Biochemist: Our target is a Toprim domain-containing protein from Aneurinibacillus, a fold best known from topoisomerases and primases. The nanobody covers a patch built mostly of loops, with a little strand and helix at its edges. Here are the starting sequences.
Target: MIVNKVIIVEGKTDKKRLEKIIAEPVEIICTHGTLSSKKLEDIYHQAGDADIYIFVDEDSSGRKLRSQLRNEFPNAYHLYTRRSYTEIARTPYEYLAKILWDAHIEINKTVIL
Starting nanobody: QVQLQESGGGLVQAGGSLRLSCAASGRTSYIRGMGWFRQAPGKEREFVATITWSRGTIYYTDSVKGRFTISRDNAKNTVYLQMNSLKPDDTAVYYCAAQPYGPRRVTDPNYFNYWGQGTQVTVSS

The predicted pose of the binder on its target:
């Protein structure tokens, strides 16, 4: 399947939560913390011609990772959860859906009330 | 971290042809797309032709369709612009540009982060 959108997240929990909401083909890639040169090359190959979205947590480690990803993917879209939620894992599905919808990513409306 | 070197510009009579080349060096694994923009005196830089690196999708501005052909050699990290049936309105500085990974905005110069020095193309009437 050819995908036109890639979302980079920190971990599998983040990926699973977003997968329940998204209603179009999107590749979700987990960094699992830190970016090695090999991980970056893997992301380049997986992304191909797709648009890149960076969606990481709003804690100190997430902000550091976002800064590294911004340096590597200067044209990427950046998605943010609210600082009060801090983590994607703690963000209500309704709010995650709004973030994705505002970024023009199709959502499964049956997940939100 | 990506350097671009253009070549092939010059003076040519209307109806003539030129072939531009742009070689990329440095951290070329960051390149998602490459292409050509041009700027005539007193005008904004405009999209001419681009090609994506993974699928090889090609885009042209309307005024050059059928006359210009973009191609690439991924082994050499080089793109070419074959310009045929040149018109005085094609007179401009032609810039090679490269797009890193990110949003697919292949006609927007603001989404190209690496630029060559430009090569002058002058088409006499």
């Amino acid at each position: 399947m050819i995908v036109n959108k890639v979302i980079i997240v920190e971990g599998k929990t983040d990926k699973k939560r977003l997968e329940k909401i998204i209603a179009e083909p999107v590749e979700i890639i987990c960094t699992h913390g830190t970016l090695s040169s090999k991980k970056l090359e893997d992301i380049y190959h997986q992304a191909g011609d797709a648009d890149i979205y960076i969606f990481v947590d709003e804690d100190s480690s997430g902000r550091k990772l976002r800064s590294q990803l911004r340096n590597e993917f200067p044209n990427a879209y950046h998605l943010y959860t609210r600082r009060s939620y801090t983590e994607i894992a703690r963000t209500p599905y309704e709010y995650l859906a709004k973030i994705l919808w505002d970024a023009h990513i199709e959502i499964n409306k049956t997940v939100i009330l | 971290q990506v350097q671009l070197q253009e070549s092939g510009g010059g003076l040519v009579q209307a109806g003539g042809s030129l072939r531009l080349s742009c070689a990329a060096s440095g951290r070329t694994s960051y390149i998602r797309g490459m292409g050509w923009f041009r700027q005539a005196p007193g005008k904004e830089r405009e999209f001419v032709a681009t090609i994506t690196w993974s699928r090889g999708t090609i885009y042209y501005t309307d005024s050059v369709k059928g006359r210009f052909t973009i191609s690439r050699d991924n082994a050499k990290n080089t793109v070419y612009l074959q310009m045929n049936s040149l018109k005085p309105d094609d007179t401009a500085v032609y810039y090679c540009a490269a797009q890193p990974y990110g949003p697919r905005r292949v006609t927007d110069p603001n989404y190209f982060n690496y630029w060559g020095q430009g090569t002058q193309v002058t088409v006499s009437s």

Structural biologist: Numbering runs sequentially along each chain. The patch centers on target Gly48 to Asp51 and Phe73 to Tyr77, with Ile2 to Asn4, Tyr44 and Glu72 around them. The binder reaches it with all three CDRs. Everything here is computed, not measured: the structures are models, and each binding change reflects how a structure prediction model scores that variant's interface.

Biochemist: Round 1 is Tyr30→Leu/Arg32→Gly/Ser54→Val/Pro100→Ala. In CDR1, Tyr30 only grazes target Tyr44 and Glu72, while Arg32 hydrogen-bonds to Asp49's backbone and forms a salt bridge with Asp51. In CDR2, Ser54 sits against Gly48 and Asp49; in CDR3, Pro100 rests on Pro74. Gain, loss or no change in predicted binding?

Structural biologist: Gain, so all four mutations carry forward. Leu30 now packs on Glu72, Val54 on Gly48, and Ala100 still on Pro74, while Gly32 has little contact. Binder Arg55 also picks up a hydrogen bond to Val3's backbone but loses its salt bridge with Asp49. Arg32's charged contacts are evidently dispensable in this combination, though no single mutation can take the credit.

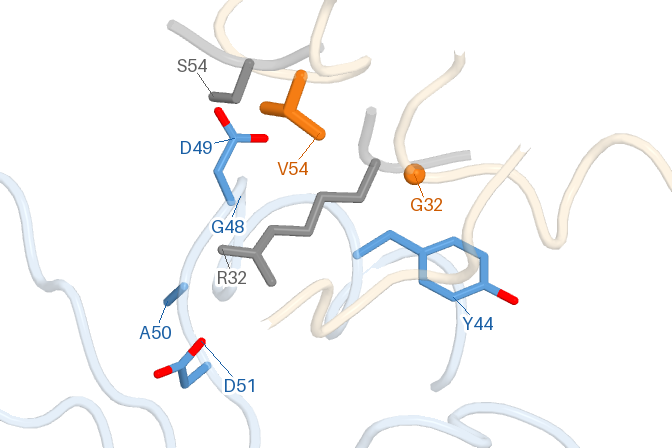
Ser54→Val and Arg32→Gly near target Tyr44, Gly48, Asp49, Ala50 and Asp51, with old side chains gray, new ones orange and target residues blue. These views use one predicted model apiece and draw its polar contacts as dashes; a bond that most other predictions lack is treated as absent in the text.

Biochemist: Round 2 is Leu30→Arg, replacing the CDR1 leucine that packs on target Glu72. Does this variant bind the target more tightly than the running best does, by prediction?

Structural biologist: No, less tightly, so Leu30 stays. The model can't place Arg30 with confidence. Opposite charges should suit Arg beside Glu72, so the contacts don't explain this loss.

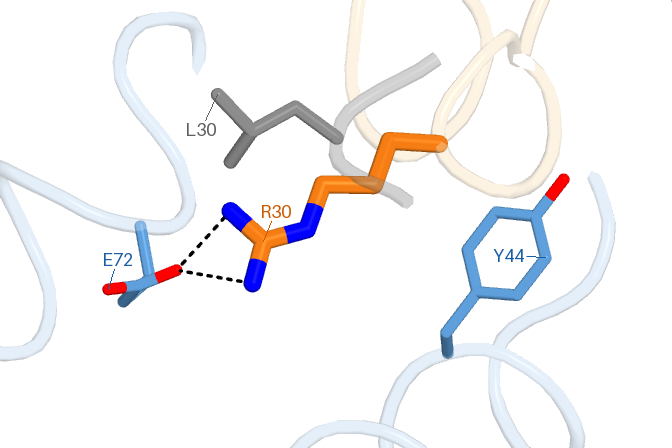
Leu30→Arg, with target Tyr44 and Glu72.

Biochemist: Round 3 is Gln99→Thr/Tyr101→Thr/Pro103→Gln/Tyr111→Ala, all in CDR3. Gln99 lies at the fringe of target Asn75, Tyr101 packs on Tyr44 and Phe73, Pro103 skims Asp49, Ala50 and Asn75, and Tyr111's backbone hydrogen-bonds to Asn75. Is the set an upgrade in the predictions?

Structural biologist: No, a downgrade, and the running best is unchanged. Thr99 and Gln103 both gain hydrogen bonds at Asn75, but Thr101 keeps only Tyr44, and Ala111 loses its backbone bond. Giving up aromatic surface may outweigh the new polar contacts, though the four changes can't be separated.

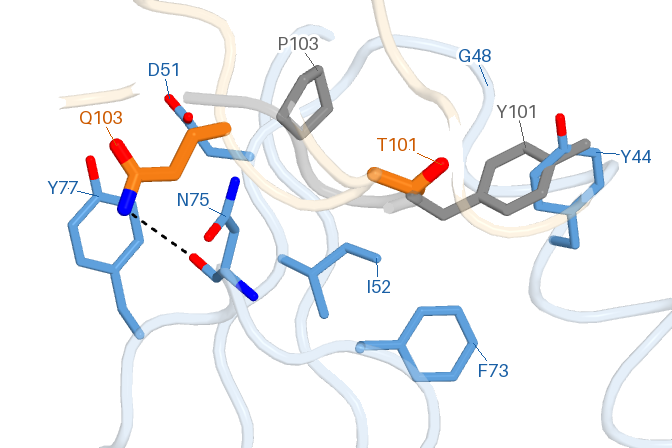
Tyr101→Thr and Pro103→Gln, with target Tyr44, Gly48, Asp51, Ile52, Phe73, Asn75 and Tyr77.

Biochemist: Round 4 is Asn113→His, late in CDR3, where Asn113 hydrogen-bonds to target Asn75. Would it be possible for you to tell me how predicted binding shifts, if at all?

Structural biologist: It shifts sharply downward, so Asn113 is kept. His113 has no reliable placement. Histidine can hydrogen-bond too, but its larger ring probably doesn't fit where the compact amide did.

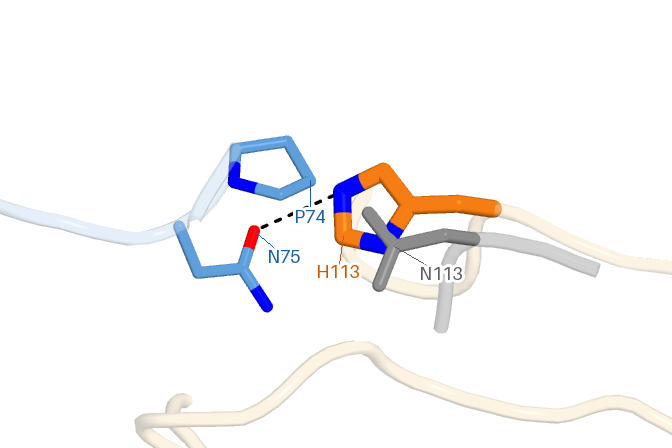
Asn113→His, with target Pro74 and Asn75.

Biochemist: Round 5 is Arg55→Phe in CDR2. Arg55 hydrogen-bonds to the backbone of target Val3 and packs on Asp49. Pick the right word for the variant's predicted binding: stronger or weaker?

Structural biologist: Weaker, by a wide margin; Arg55 remains. The model is unsure where Phe55 goes. A likely reason is that phenylalanine has neither the charge to suit Asp49 nor a group to hydrogen-bond with Val3.

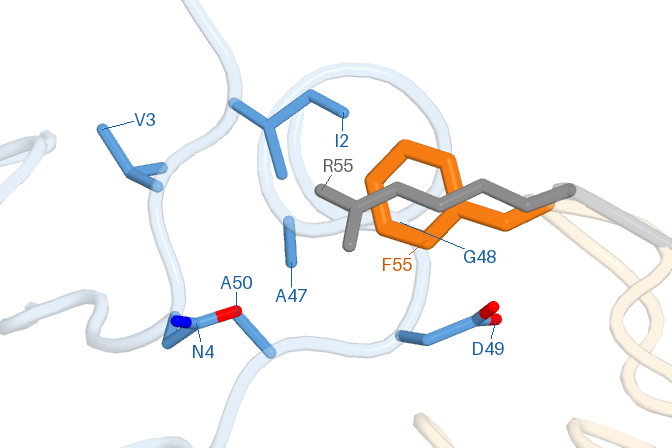
Arg55→Phe, laid onto the earlier design's pose, with target Ile2, Val3, Asn4, Ala47, Gly48, Asp49 and Ala50.

Biochemist: Round 6 is Pro103→Ala. This CDR3 proline makes only marginal contact with target Asp49, Ala50 and Asn75. Gain, loss or no change in the modelled binding?

Structural biologist: Essentially no change, and Pro103 stays in the running best. Ala103 packs on Tyr77, Arg55 regains a salt bridge with Asp49, and Ala100's backbone bonds to Asn75. Against that, binder Thr52 loses its hydrogen bond to Asp49, so gains and losses may roughly cancel.

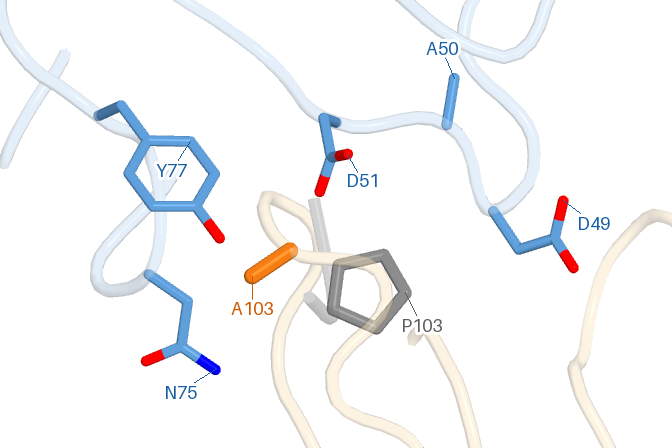
Pro103→Ala, with target Asp49, Ala50, Asp51, Asn75 and Tyr77.

Biochemist: Round 7 is Val54→Ile, in CDR2, where Val54 packs on target Gly48. Is the variant predicted to bind more tightly than the running best?

Structural biologist: No, less tightly, so Val54 stays. Ile54 isn't confidently positioned. It is just one carbon larger and equally greasy, which suggests that room beside Gly48 is tight.

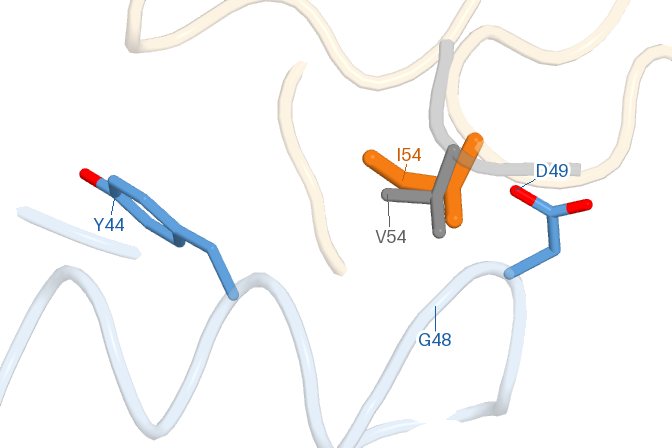
Val54→Ile, with target Tyr44, Gly48 and Asp49.

Biochemist: Round 8 is Thr52→Tyr/Val54→Arg/Arg55→Tyr/Tyr111→Gln. Thr52 hydrogen-bonds to target Asp49, Val54 packs on Gly48, Arg55 holds Val3's backbone and Asp49, and Tyr111's backbone bonds to Asn75. Is this an upgrade, as modelled?

Structural biologist: No, a severe downgrade, and none of it is kept. All four new side chains lack a trustworthy position. The set replaces small residues with large ones and removes Arg55's charge, either of which could hurt; the round can't say which matters most.

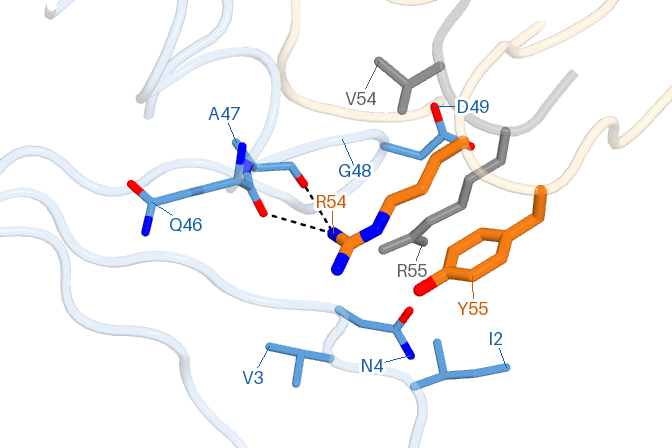
Arg55→Tyr and Val54→Arg, with target Ile2, Val3, Asn4, Gln46, Ala47, Gly48 and Asp49.

Biochemist: Round 9 is Tyr101→Trp, in CDR3, where Tyr101 packs on target Tyr44 and Phe73. How does predicted binding shift, if at all?

Structural biologist: It shifts downward, and by a lot, so Tyr101 stays. Trp101 has no dependable pose. Since tryptophan is also aromatic, its extra bulk is the likelier problem.

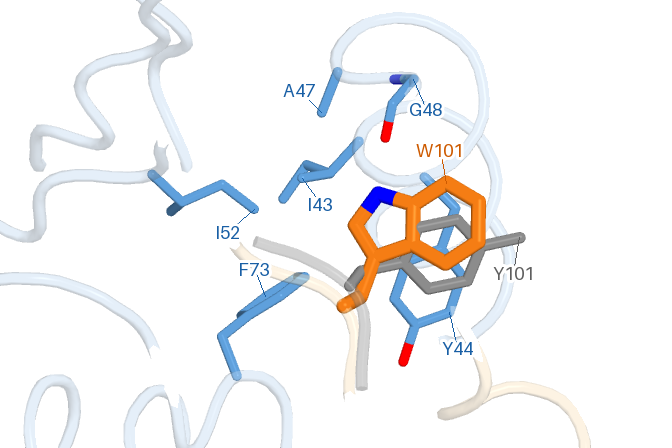
Tyr101→Trp, with target Ile43, Tyr44, Ala47, Gly48, Ile52 and Phe73.

Biochemist: Round 10 is Gly102→Met. This CDR3 glycine lies close to target Ala50, Ile52, Asn75 and Ala76, with only slight contact. Stronger or weaker, by prediction?

Structural biologist: Weaker, and heavily so; Gly102 is retained. The model doesn't settle on a place for Met102. Where a glycine sits this close to the target, a long side chain probably has nowhere to go.

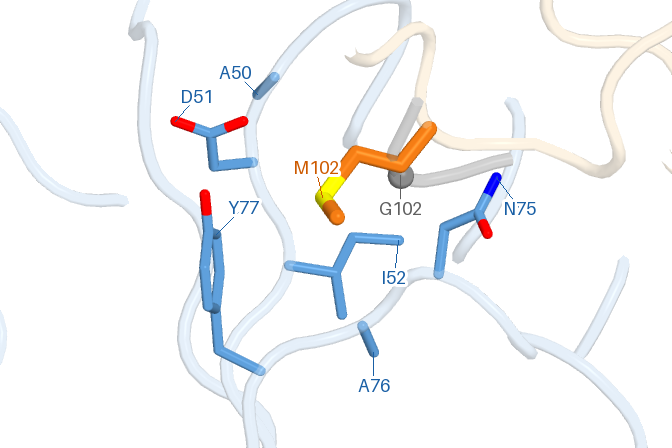
Gly102→Met, with target Ala50, Asp51, Ile52, Asn75, Ala76 and Tyr77.

Biochemist: Round 11 is Pro103→Ser, at the CDR3 proline that skims target Asp49, Ala50 and Asn75. Gain, loss or no change in expected binding?

Structural biologist: Gain, a large one, and Ser103 joins the running best. Its own contacts remain slight, now reaching Asp51 as well, while Tyr111 packs on Asn75. Those contacts don't account for so big a jump; a small polar side chain may simply suit this polar stretch.

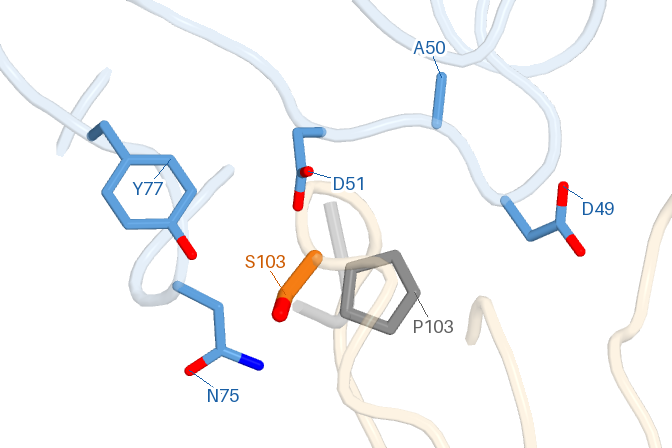
Pro103→Ser, with target Asp49, Ala50, Asp51, Asn75 and Tyr77.

Biochemist: Round 12 is Arg55→Ile. In the new running best, Arg55 hydrogen-bonds to target Val3's backbone and forms a salt bridge with Asp49. Does the variant bind more tightly, according to the model?

Structural biologist: No, far less tightly, so Arg55 stays. Ile55 can't be placed confidently. As with phenylalanine, a greasy side chain can't replace the charge facing Asp49.

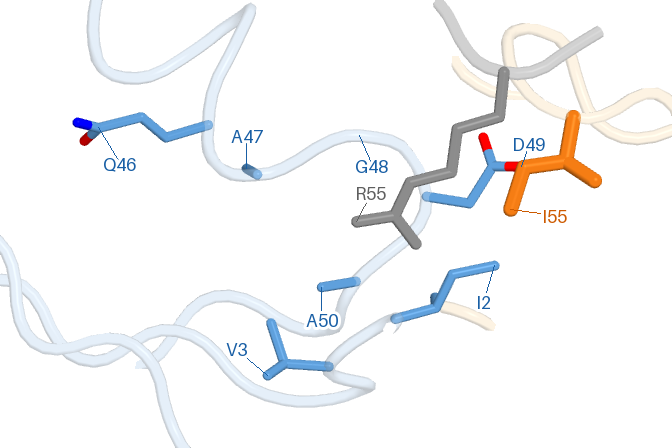
Arg55→Ile, with target Ile2, Val3, Gln46, Ala47, Gly48, Asp49 and Ala50.

Biochemist: Round 13 is Ser103→Gly, at the serine lying lightly against target Asp49, Ala50, Asp51 and Asn75. Is it a predicted upgrade?

Structural biologist: No, a steep downgrade; Ser103 remains. The model loses confidence in this position. Glycine removes the hydroxyl and adds backbone flexibility, and the latter may explain why it fares so much worse than alanine did.

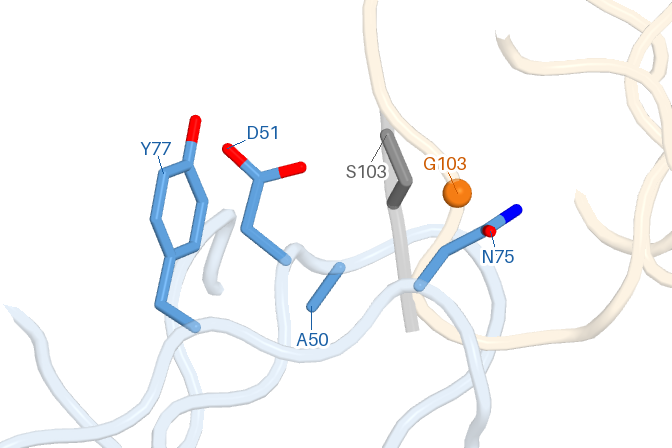
Ser103→Gly, with target Ala50, Asp51, Asn75 and Tyr77.

Biochemist: Round 14 is Ser103→Val, at the same lightly touching serine. Which way does predicted binding shift, if at all?

Structural biologist: Downward, by a large amount, and Ser103 stays again. Val103 does pack on Asn75, but Tyr111 loses its own packing there. Valine is bulkier and nonpolar, probably a poor match for this polar spot.

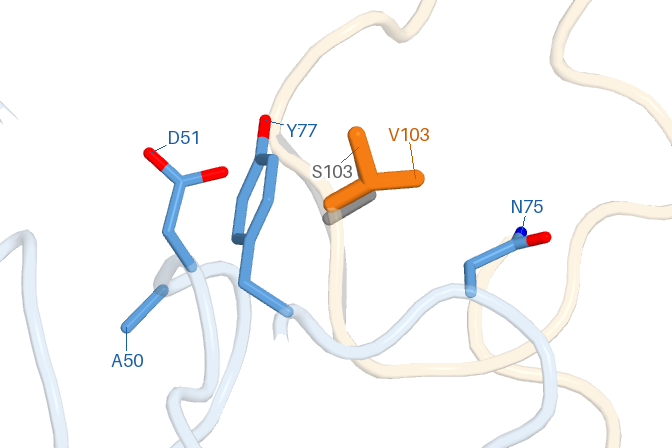
Ser103→Val, with target Ala50, Asp51, Asn75 and Tyr77.

Biochemist: Round 15 is Thr52→His, in CDR2, where Thr52 packs on target Asp49. Is the computed binding stronger or weaker?

Structural biologist: Weaker, so Thr52 is kept. His52 finds no lasting contact with the target. Ser103 and Arg104 gain contacts with Ala50, Asn75 and Asp49, but these don't make up the difference. The larger ring may not fit against Asp49.

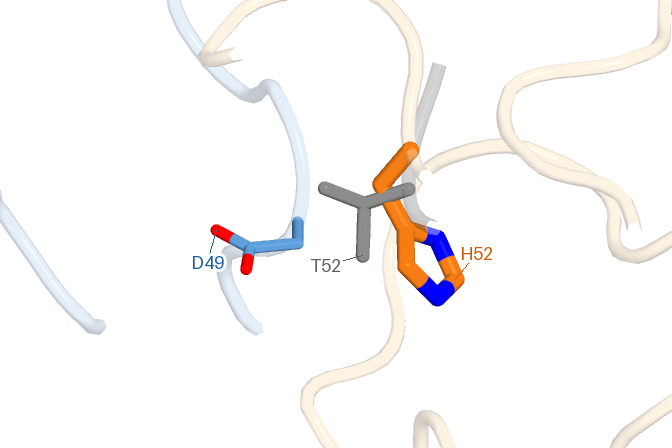
Thr52→His, with target Asp49.

Biochemist: Round 16 is Ala100→Pro, which restores the original CDR3 residue. Ala100 packs on target Pro74. Gain, loss or no change, as predicted?

Structural biologist: Gain, and Pro100 is carried forward. It packs on Pro74 just as alanine did, so the contacts don't explain the improvement. Proline's stiffer backbone might help hold the loop in shape.

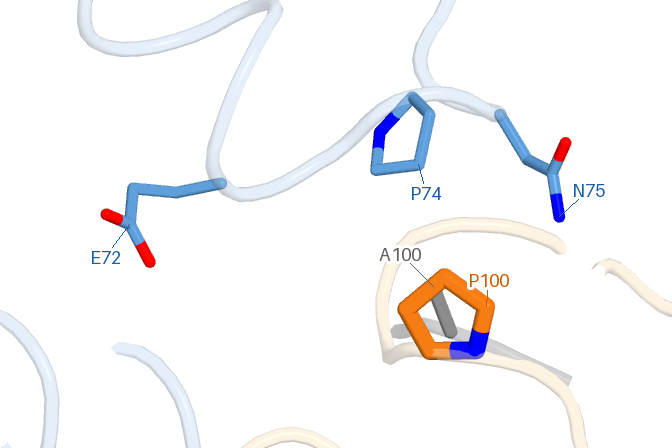
Ala100→Pro, with target Glu72, Pro74 and Asn75.

Biochemist: Round 17 is Arg55→Asn/Thr57→Ile/Tyr101→Trp/Tyr111→Phe. Arg55 packs on target Ile2 and Asp49 and bonds to Val3's backbone; Thr57 is barely in reach of Asp49; Tyr101 packs on Tyr44 and Phe73; Tyr111 packs on Asn75, with a backbone hydrogen bond. Is this variant predicted to bind more tightly than the running best?

Structural biologist: No, far less tightly, and none of the four is adopted. No new side chain gets a confident position. Losing Arg55's charge and enlarging Tyr101 each match earlier single-mutation losses, but the shares of Thr57 and Tyr111 remain unknown.

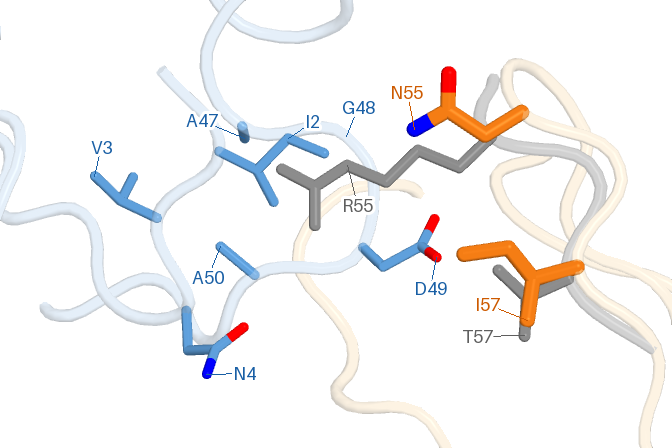
Arg55→Asn and Thr57→Ile, laid onto the earlier design's pose, with target Ile2, Val3, Asn4, Ala47, Gly48, Asp49 and Ala50.

Biochemist: So which design finishes on top?

Structural biologist: The one from round 16, predicted to bind far better than the start. It differs by Tyr30→Leu, Arg32→Gly, Ser54→Val and Pro103→Ser.
Final nanobody: QVQLQESGGGLVQAGGSLRLSCAASGRTSLIGGMGWFRQAPGKEREFVATITWVRGTIYYTDSVKGRFTISRDNAKNTVYLQMNSLKPDDTAVYYCAAQPYGSRRVTDPNYFNYWGQGTQVTVSS

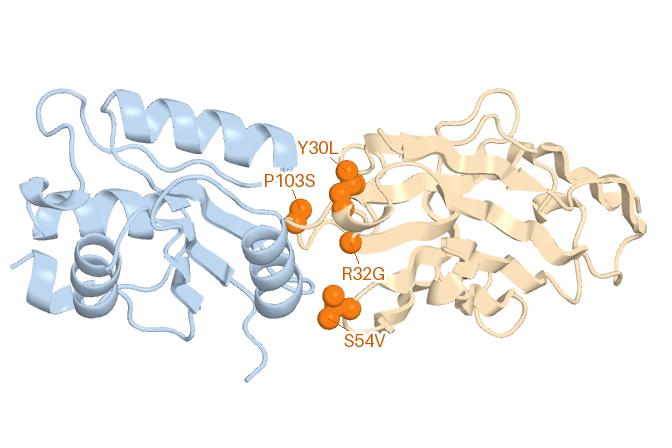
The whole final complex, target pale blue and binder pale orange, with the side chains that differ from the start as orange spheres.

Biochemist: What does this target want from a binder?

Structural biologist: The predictions favor a long, positively charged arginine at 55, serving Asp49 and Val3's backbone; every replacement tried there scores far worse, two of them on their own. They favor tyrosine at 101 against Tyr44 and Phe73, and asparagine at 113 for Asn75. Small residues suit the tight spots: threonine at 52, valine at 54, glycine at 102. Position 103 is the most finely tuned, with serine best, alanine and proline about equal, and glycine and valine much worse.

Biochemist: And where is the advice softer?

Structural biologist: Leucine beats arginine at 30, despite Glu72 nearby, and proline beats alanine at 100, both without a clear cause in the contacts. Tyr111 changes only ever appear in losing combinations, so keeping it is merely prudent. What the predictions disfavor is extra bulk beside Gly48 and Asp49 or at 102, and greasy side chains in place of Arg55. Whether any of these designs truly binds is still unknown.